# Mutational analysis of an antibody Fv against ferrous iron transport protein A

The starting design is an antibody Fv modelled against ferrous iron transport protein A from unclassified Bacillota. All structures and binding outcomes here are computed, not measured.

Target sequence: MDIWLSLDRLRAGQRGTVEKIGLTGPLGRRLTDLGLVEGTRVACRMTAPRGDPLAFELRGTVIALRASDARRILCRLEG

Starting design: VH: QVQLVQSGAEVKKPGASVKVSCKASGYTFTDKAMHWVRQAPGQGLEWMGETDPKYDQKTYNEKFKGKATMTRDTSTSTAYMELSSLRSEDTAVYYCTIIQYPETWLPYWGQGTLVTVSS VL: DIVMTQTPLSLSVTPGQPASISCRSSQSSLDYNGNPLLEWYLQKPGQSPKLLIYKASNRFSGVPDRFSGSGSGTGFTLKISRVEAEDVGVYYCFQEFFLKFTFGGGTKLEIK

In silico complex, binder last:
């Protein structure tokens, strides 16, 4: 059974496969340039104590996203 | 003290447009997402959409795509919601309200703006 | 799309008696810690909605302790242990899941 959740809902050590991206504009384009597209695997590396910001690994790069941005990316939780 | 102060009531004819404003104070405007909620007379609350004012990211309830346009002006800490091609069914009170993610609750609301569409 | 179903649609309560309002959602929504993201709002006559309960069971600041929320998964309950005249209004549950924000249909509370 597939579990769908936005990236802001991943915890450290969890991974997901990007299903849908609701980000637009300059941030969305920058993330696309880094390879954040549908089908990309992402791993949550850490979250700040309040769950904002979050650090994600994708394609060998670690990026930080605000929770308000991460929630616009839907993924399928891996195993 | 967080405050959201909305523009005054509007009376419009069918086919016109209206732009409702929501002036924010008491917090850093770009830290919280602005949401718009509609309430038709005698009806429940209906979420219309949101704007993240930092990057101007927007999400519309599908029902209101093409009807509502949400904008903001960070220099005046003001959000706007414009309704086009008004019909009598658009008569409602329109509220602005805010969320600071990752929280998803709405602790502060504007006073509401009544928009009346009548021939 | 998220469907939120509130029951009952209306409730008439003698002052001092308890009240219970139910909300069922078609979608489970959790925060990063696994807490349910379900809120309750009260809209008193002629007023803007006010937050009562967040994350299913947490009272917002200034909300009397006669209000309590419970539930998990897709089923939630708001209870008022002893209804007072000031509790009159319409109660809404509210949930967010991936850019979808949905209010329940509302439950009107009246004093009889």
């Amino acid at each position: 059974m597939d579990i769908w959740l936005s990236l802001d809902r991943l915890r450290a050590g969890q991974r997901g496969t990007v299903e849908k991206i609701g980000l637009t504009g300059p941030l969305g384009r920058r993330l696309t340039d880094l390879g954040l597209v549908e089908g990309t695997r992402v791993a949550c590396r850490m979250t700040a104590p309040r769950g904002d910001p979050l650090a994600f690994e994708l394609r060998g790069t670690v990026i930080a996203l605000r929770a308000s941005d991460a929630r616009r990316i839907l993924c399928r939780l891996e195993g | 003290q967080v405050q959201l102060v909305q523009s005054g009531a509007e009376v419009k004819k069918p086919g016109a447009s209206v732009k409702v404003s929501c002036k924010a104070s008491g917090y850093t405007f770009t830290d919280k997402a602005m949401h718009w909620v509609r309430q038709a007379p005698g009806q429940g609350l209906e979420w219309m959409g949101e704007t993240d004012p930092k990057y101007d990211q927007k999400t519309y309830n599908e029902k209101f795509k093409g009807k509502a346009t949400m904008t903001r002006d960070t220099s005046t800490s003001t959000a706007y919601m414009e309704l086009s091609s008004l019909r009598s069914e658009d008569t409602a009170v329109y509220y602005c309200t805010i969320i600071q993610y990752p929280e998803t609750w709405l602790p502060y609301w504007g006073q509401g703006t009544l928009v009346t569409v009548s021939s | 799309d998220i469907v939120m179903t509130q029951t009952p649609l209306s409730l008439s309560v003698t002052p001092g008696q308890p009240a219970s309002i139910s909300c069922r959602s078609s979608q489970s929504s959790l925060d990063y810690n696994g807490n349910p993201l379900l809120e309750w709002y009260l809209q008193k006559p002629g007023q803007s909605p006010k937050l009562l309960i967040y994350k299913a069971s947490n009272r917002f600041s200034g909300v009397p302790d006669r209000f309590s929320g419970s539930g998990s998964g897709t089923g939630f309950t708001l209870k008022i242990s002893r209804v007072e005249a000031e509790d009159v209004g319409v109660y809404y549950c509210f949930q967010e899941f991936f850019l979808k924000f949905t209010f329940g249909g509302g439950t009107k509370l009246e004093i009889k």

Numbering is sequential along each chain. Antibody residues are marked heavy or light, and unmarked residues are the target's.

The Fv sits on an arginine-rich surface. Heavy Glu50 forms salt bridges with helical Arg71 and Arg72, heavy Asp52 with Arg66, and light Glu96 with Arg9. Heavy Tyr101 rests against Ser68 and Arg71, while light Phe97 and light Phe98 cover strand residues including Trp4 and Leu74. Each mutant is compared with the parent sequence, the best design up to that point.

## 1. Heavy Lys58Leu, light Leu37Tyr and light Phe97His

If we introduce these three mutations, we see steady predicted binding. Light Tyr37 in CDR-L1 lies against Arg9, which leucine only grazed, but light His97 gives up Trp4, and heavy Leu58 loses a faint contact with Arg72. Gains and losses may cancel, and the parent sequence stands.

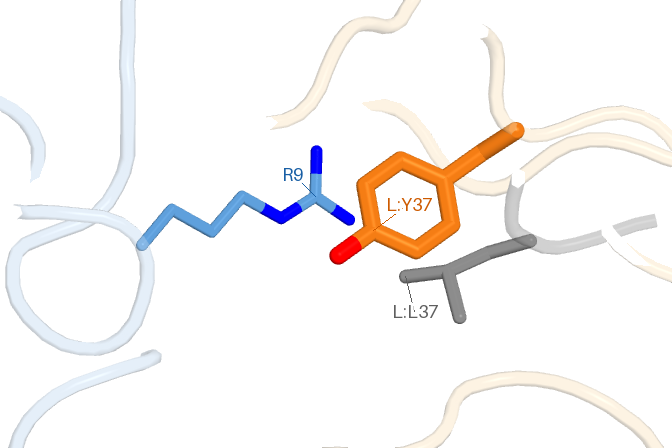
Light Leu37Tyr beside Arg9, with the old side chain gray, the new one orange and target residues blue. Dashes in these pictures mark polar contacts in a single prediction; the discussion ignores those that don't recur across predictions.

## 2. Light Leu37Asp

Set against the parent sequence, the light Leu37Asp mutant is indistinguishable in predicted binding and is not kept. Aspartate forms a salt bridge with Arg9, but that arginine already pairs with light Glu96, so a second acid may add little.

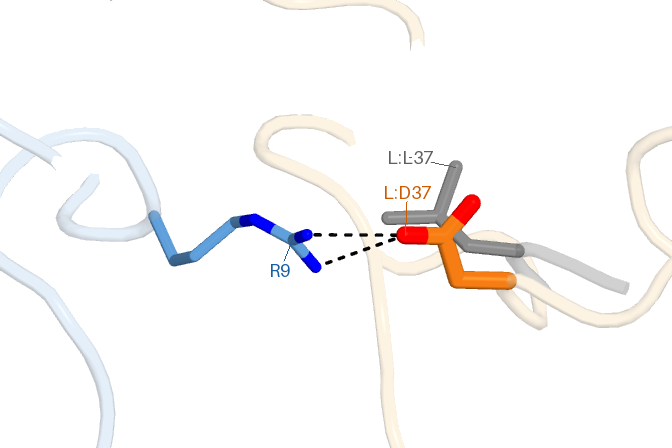
Light Leu37Asp beside Arg9.

## 3. Heavy Gln57Glu

Predicted affinity improves with heavy Gln57Glu, which enters the parent sequence. This CDR-H2 residue already packs against Leu23 and hydrogen-bonds to Thr24 and its backbone. Glutamate preserves those interactions, adds a bond to the Gly25 backbone and trades packing on Thr24 for Arg72. A carboxylate plausibly suits both the loop's backbone amides and the nearby positive charge.

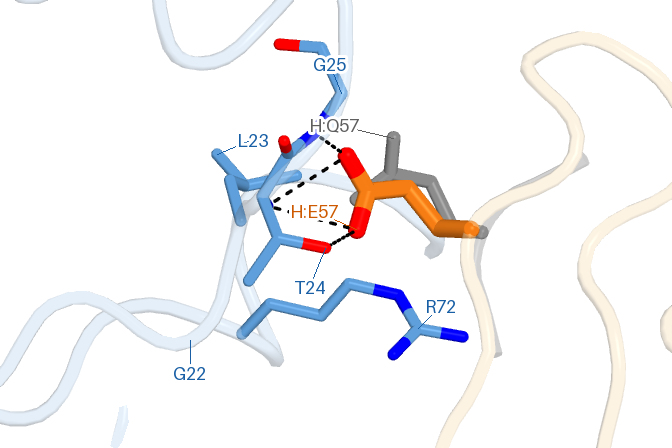
Heavy Gln57Glu with residues Gly22 to Gly25 and Arg72.

## 4. Heavy Glu57Gln and light Asn35Asp

Together, these mutations are expected to make the Fv bind worse, and neither is kept. Heavy Gln57 now touches only Arg72, losing the loop, and light Tyr32 loses a backbone hydrogen bond to Arg11. Light position 35 makes no lasting contact in either form, so the reversion is the likelier cause.

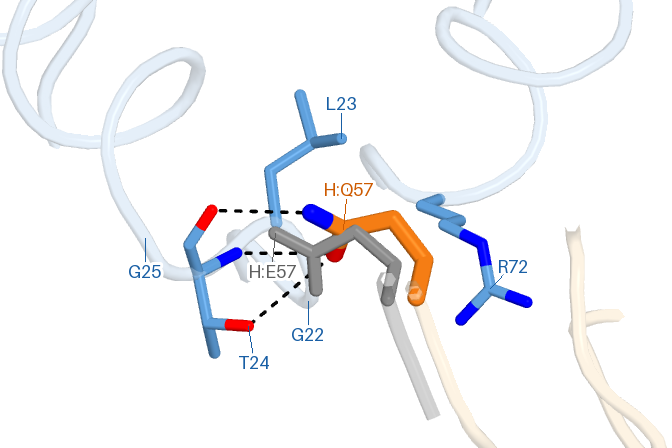
Heavy Glu57Gln with residues Gly22 to Gly25 and Arg72.

## 5. Heavy Thr30Lys

Heavy Thr30Lys is unfavorable for predicted binding and is discarded. The CDR-H1 threonine only brushes Arg66, and lysine makes no stable contact. However, heavy Asp52, heavy Lys54 and heavy Tyr55 all lose Arg66, suggesting that the added positive charge pushes this arginine away.

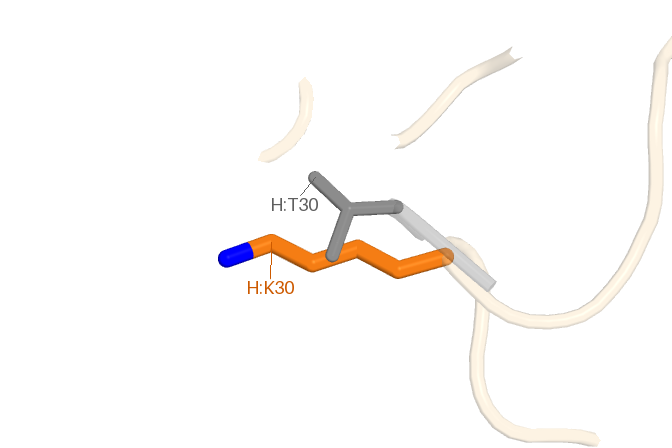
Heavy Thr30Lys, with no target residue close enough to draw.

## 6. Heavy Glu57Leu, heavy Pro102Gln and light Phe101Trp

With these three mutations, we see far looser predicted binding, and the parent sequence remains. The mutant cannot be placed reliably, so only the former contacts offer clues. Leucine cannot reproduce the side-chain hydrogen bonds of heavy Glu57. Heavy Pro102 fitted against Gly51, Asp52 and Ala67 and may stiffen CDR-H3, while light Phe101 just reached Arg71. Their effects cannot be separated.

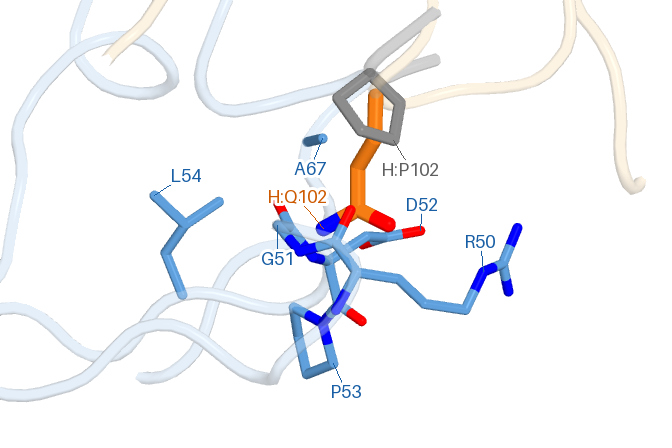
Heavy Pro102Gln laid onto the earlier pose, with residues Arg50 to Leu54 and Ala67.

## 7. Light Asn33Gly

The light Asn33Gly mutant matches the parent sequence in computed binding and is not adopted. A marginal contact with Arg11 disappears, and light Tyr32 settles against that arginine instead. Light Ser29 loses its hydrogen bond to Arg9 and heavy Pro102 its contact with Asp52, apparently at little net cost.

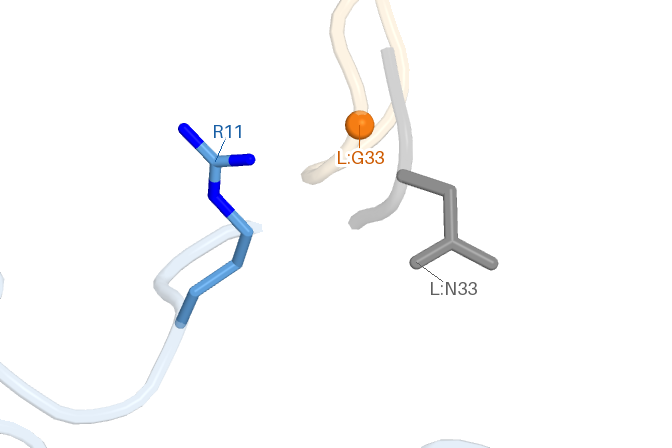
Light Asn33Gly beside Arg11.

## 8. Heavy Tyr55Glu and light Phe97Trp

Predicted affinity rises with this pair, and both are carried forward. Light Trp97 in CDR-L3 keeps Trp4 and reaches Leu74, probably through its larger ring. Heavy Glu55 retains Leu27 but stops packing on Arg66 and Asp69, and its charge sits near the like charge of Asp69. The contacts argue more clearly for tryptophan, although neither mutation is tested alone.

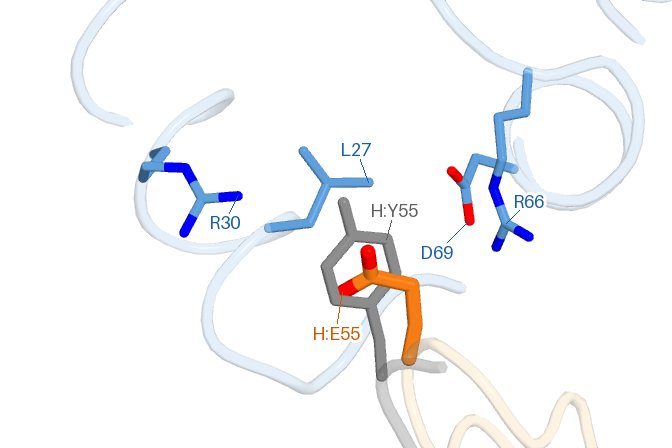
Heavy Tyr55Glu with Leu27, Arg30, Arg66 and Asp69.

## 9. Heavy Ala33Asn, light Asn35Asp and light Phe98Tyr

These mutations are predicted to make the Fv bind better, and all three join the parent sequence. Light Tyr98 keeps Lys20, Arg72 and Leu74, releases Ser6 and Ile73, and gains a hydrogen bond to the Arg72 backbone, presumably through its hydroxyl. Heavy Asn33 newly grazes Ser68 and Arg71, while light Asp35 has no persistent contact.

Elsewhere, light Glu96 gains a salt bridge with Arg71, heavy Glu50 loses its bridge with Arg72, and light Tyr32 leaves Arg50. The credit belongs to the combination.

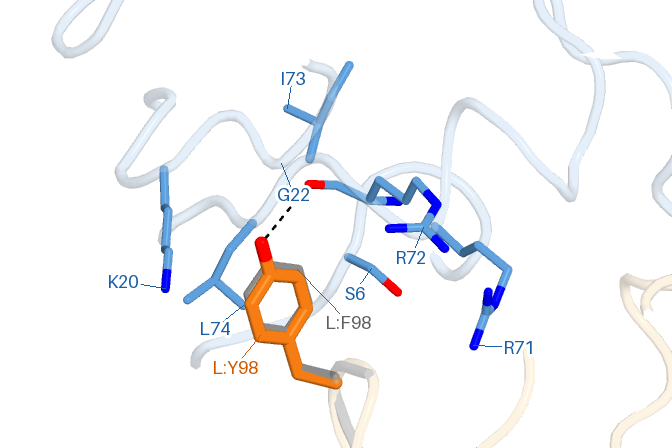
Light Phe98Tyr with Ser6, Lys20, Gly22 and residues Arg71 to Leu74.

## 10. Heavy Tyr101Glu, light Asp31Tyr and light Tyr98Gly

This combination is strongly unfavorable for predicted binding and is dropped. No dependable pose emerges. It removes two aromatic rings: heavy Tyr101 from Ala67, Ser68 and Arg71, and light Tyr98 from Lys20, Arg72 and Leu74. These losses probably outweigh replacing light Asp31, which scarcely met Arg9.

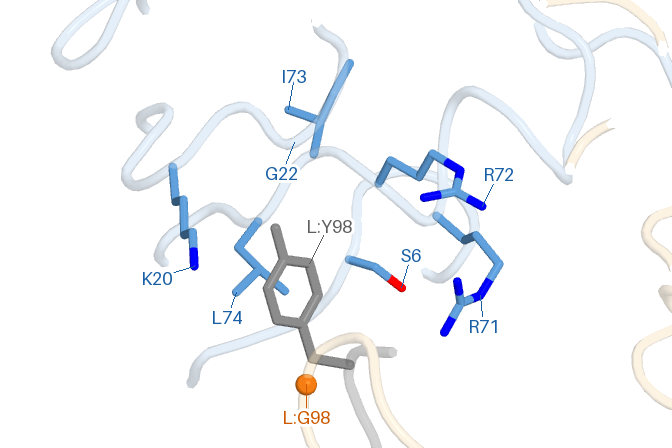
Light Tyr98Gly with Ser6, Lys20, Gly22 and residues Arg71 to Leu74.

## 11. Heavy Glu55Asp and light Asn33Gly

If we introduce this pair, predicted binding loosens, so the parent sequence stays. The shorter heavy Asp55 loses Leu27 yet remains near the negative charge of Asp69. Light Gly33 again gives up a faint Arg11 contact. Since that mutation was neutral earlier, the shortened acid is probably responsible.

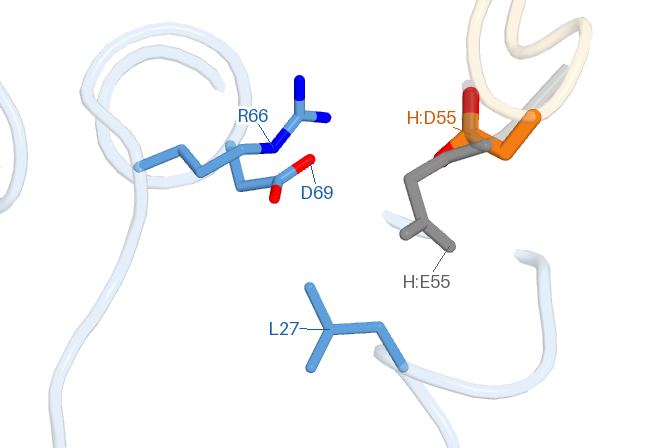
Heavy Glu55Asp with Leu27, Arg66 and Asp69.

## 12. Light Tyr98Leu

Against the parent sequence, the light Tyr98Leu mutant is far inferior in predicted binding and is set aside. Leucine keeps Leu74 but turns to Leu5 and Ser6, abandoning Lys20 and Arg72. Light Trp97 also loses Trp4, and light Tyr32 exchanges Arg9 for Arg50. A restored bridge between heavy Glu50 and Arg72 does not compensate. The site seems to need an aromatic ring's reach, beyond simple hydrophobicity.

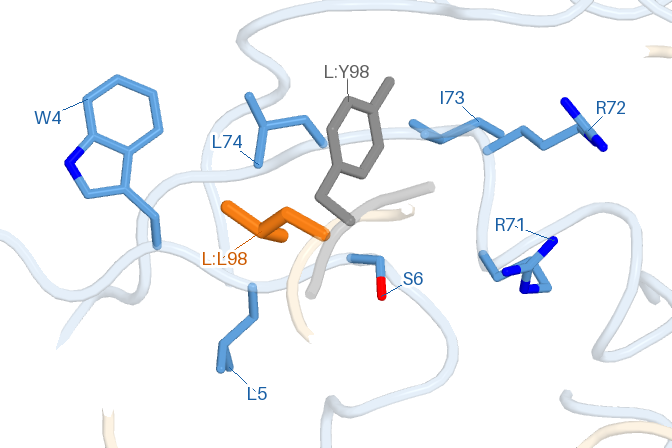
Light Tyr98Leu with residues Trp4 to Ser6 and Arg71 to Leu74.

## 13. Heavy Asn33His and heavy Tyr101Ser

Predicted affinity declines sharply with this pair, and neither is retained. Heavy His33 packs against Ser68, but heavy Ser101 loses all the tyrosine's contacts, including its hydrogen bond to Arg71. Heavy Glu50 switches from Arg71 to Arg72, and heavy Pro102 leaves Gly51. The missing ring is the likelier cause, unredeemed by new light-chain packing on Arg9 and Arg50.

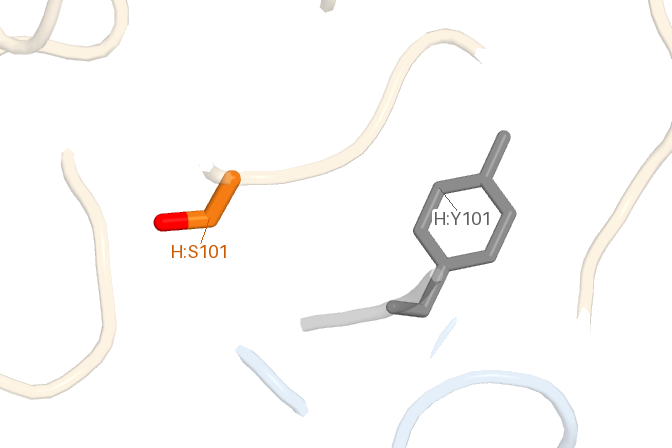
Heavy Tyr101Ser with the old binder laid onto the new pose and no target residue close enough to draw.

## 14. Heavy Glu57Lys and heavy Thr104Ala

These mutations are expected to make the Fv bind much worse, and both are discarded. Heavy Lys57 finds a salt bridge with Asp69 but abandons Arg72 and the loop from Leu23 to Gly25. Heavy Asp52 loses Arg66, and heavy Tyr101 loses Ala67 and Ser68. Heavy position 104 skims Arg9 either way, which points to the charge reversal.

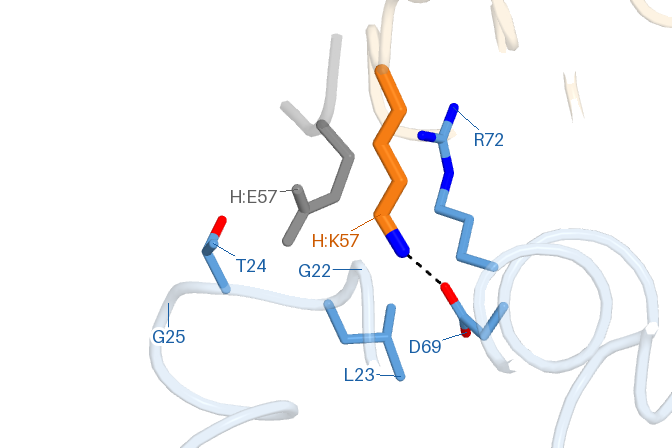
Heavy Glu57Lys with residues Gly22 to Gly25, Asp69 and Arg72.

## 15. Light Gly34Leu and light Leu37Asp

This pair is unfavorable for predicted binding and is not kept. Light Asp37 again bridges to Arg9, and the light Asp35 backbone bonds to it too. However, the pose shifts, with heavy Tyr101 leaving Ala67 and Ser68 and heavy Pro102 leaving Gly51. Light Leu34 makes no stable contact, but replacing a flexible glycine may distort CDR-L1, since light Leu37Asp alone was neutral earlier.

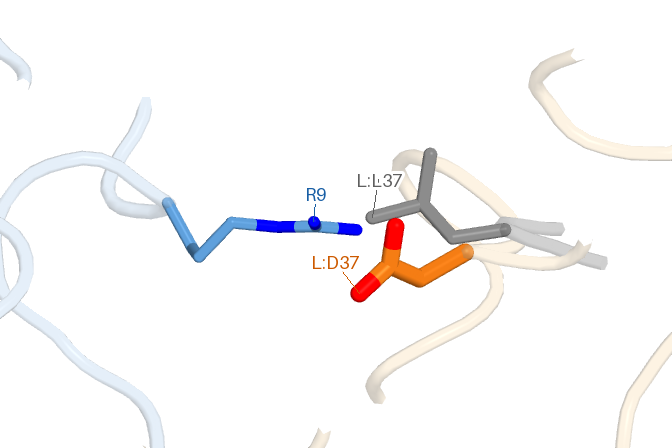
Light Leu37Asp beside Arg9.

## The final design and what the target favors

The best design overall is mutant 9, with a confidently modelled interface and far better predicted binding than the start. It carries heavy Ala33Asn, Tyr55Glu and Gln57Glu, and light Asn35Asp, Phe97Trp and Phe98Tyr.

Final design: VH: QVQLVQSGAEVKKPGASVKVSCKASGYTFTDKNMHWVRQAPGQGLEWMGETDPKEDEKTYNEKFKGKATMTRDTSTSTAYMELSSLRSEDTAVYYCTIIQYPETWLPYWGQGTLVTVSS VL: DIVMTQTPLSLSVTPGQPASISCRSSQSSLDYNGDPLLEWYLQKPGQSPKLLIYKASNRFSGVPDRFSGSGSGTGFTLKISRVEAEDVGVYYCFQEWYLKFTFGGGTKLEIK

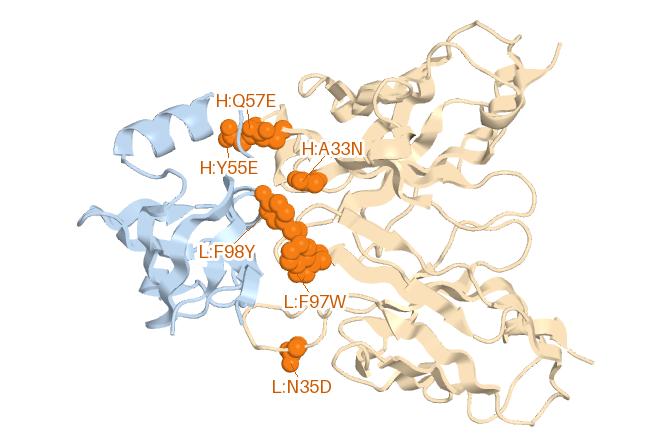
The final complex, with the target pale blue, the binder pale orange and side chains changed from the start as orange spheres.

The predictions favor acids and aromatic rings around the target's arginines. The clearest single-mutation evidence supports glutamate at heavy 57, bonded to the Thr24 and Gly25 loop, and tyrosine at light 98, spanning Lys20, Arg72 and Leu74. Combined mutants support tyrosine at heavy 101 against Arg71 and, more tentatively, proline at heavy 102, tryptophan at light 97 over Trp4, and a heavy 55 side chain long enough to reach Leu27. Heavy Glu50, heavy Asp52 and light Glu96 supply salt bridges to Arg71, Arg66 and Arg9.

The predictions disfavor lysine at heavy 30 or 57, loss of either central tyrosine ring and, possibly, bulk at light 34. An extra salt bridge brings no predicted benefit at light 37, and does not rescue mutants that give up established packing and hydrogen bonds.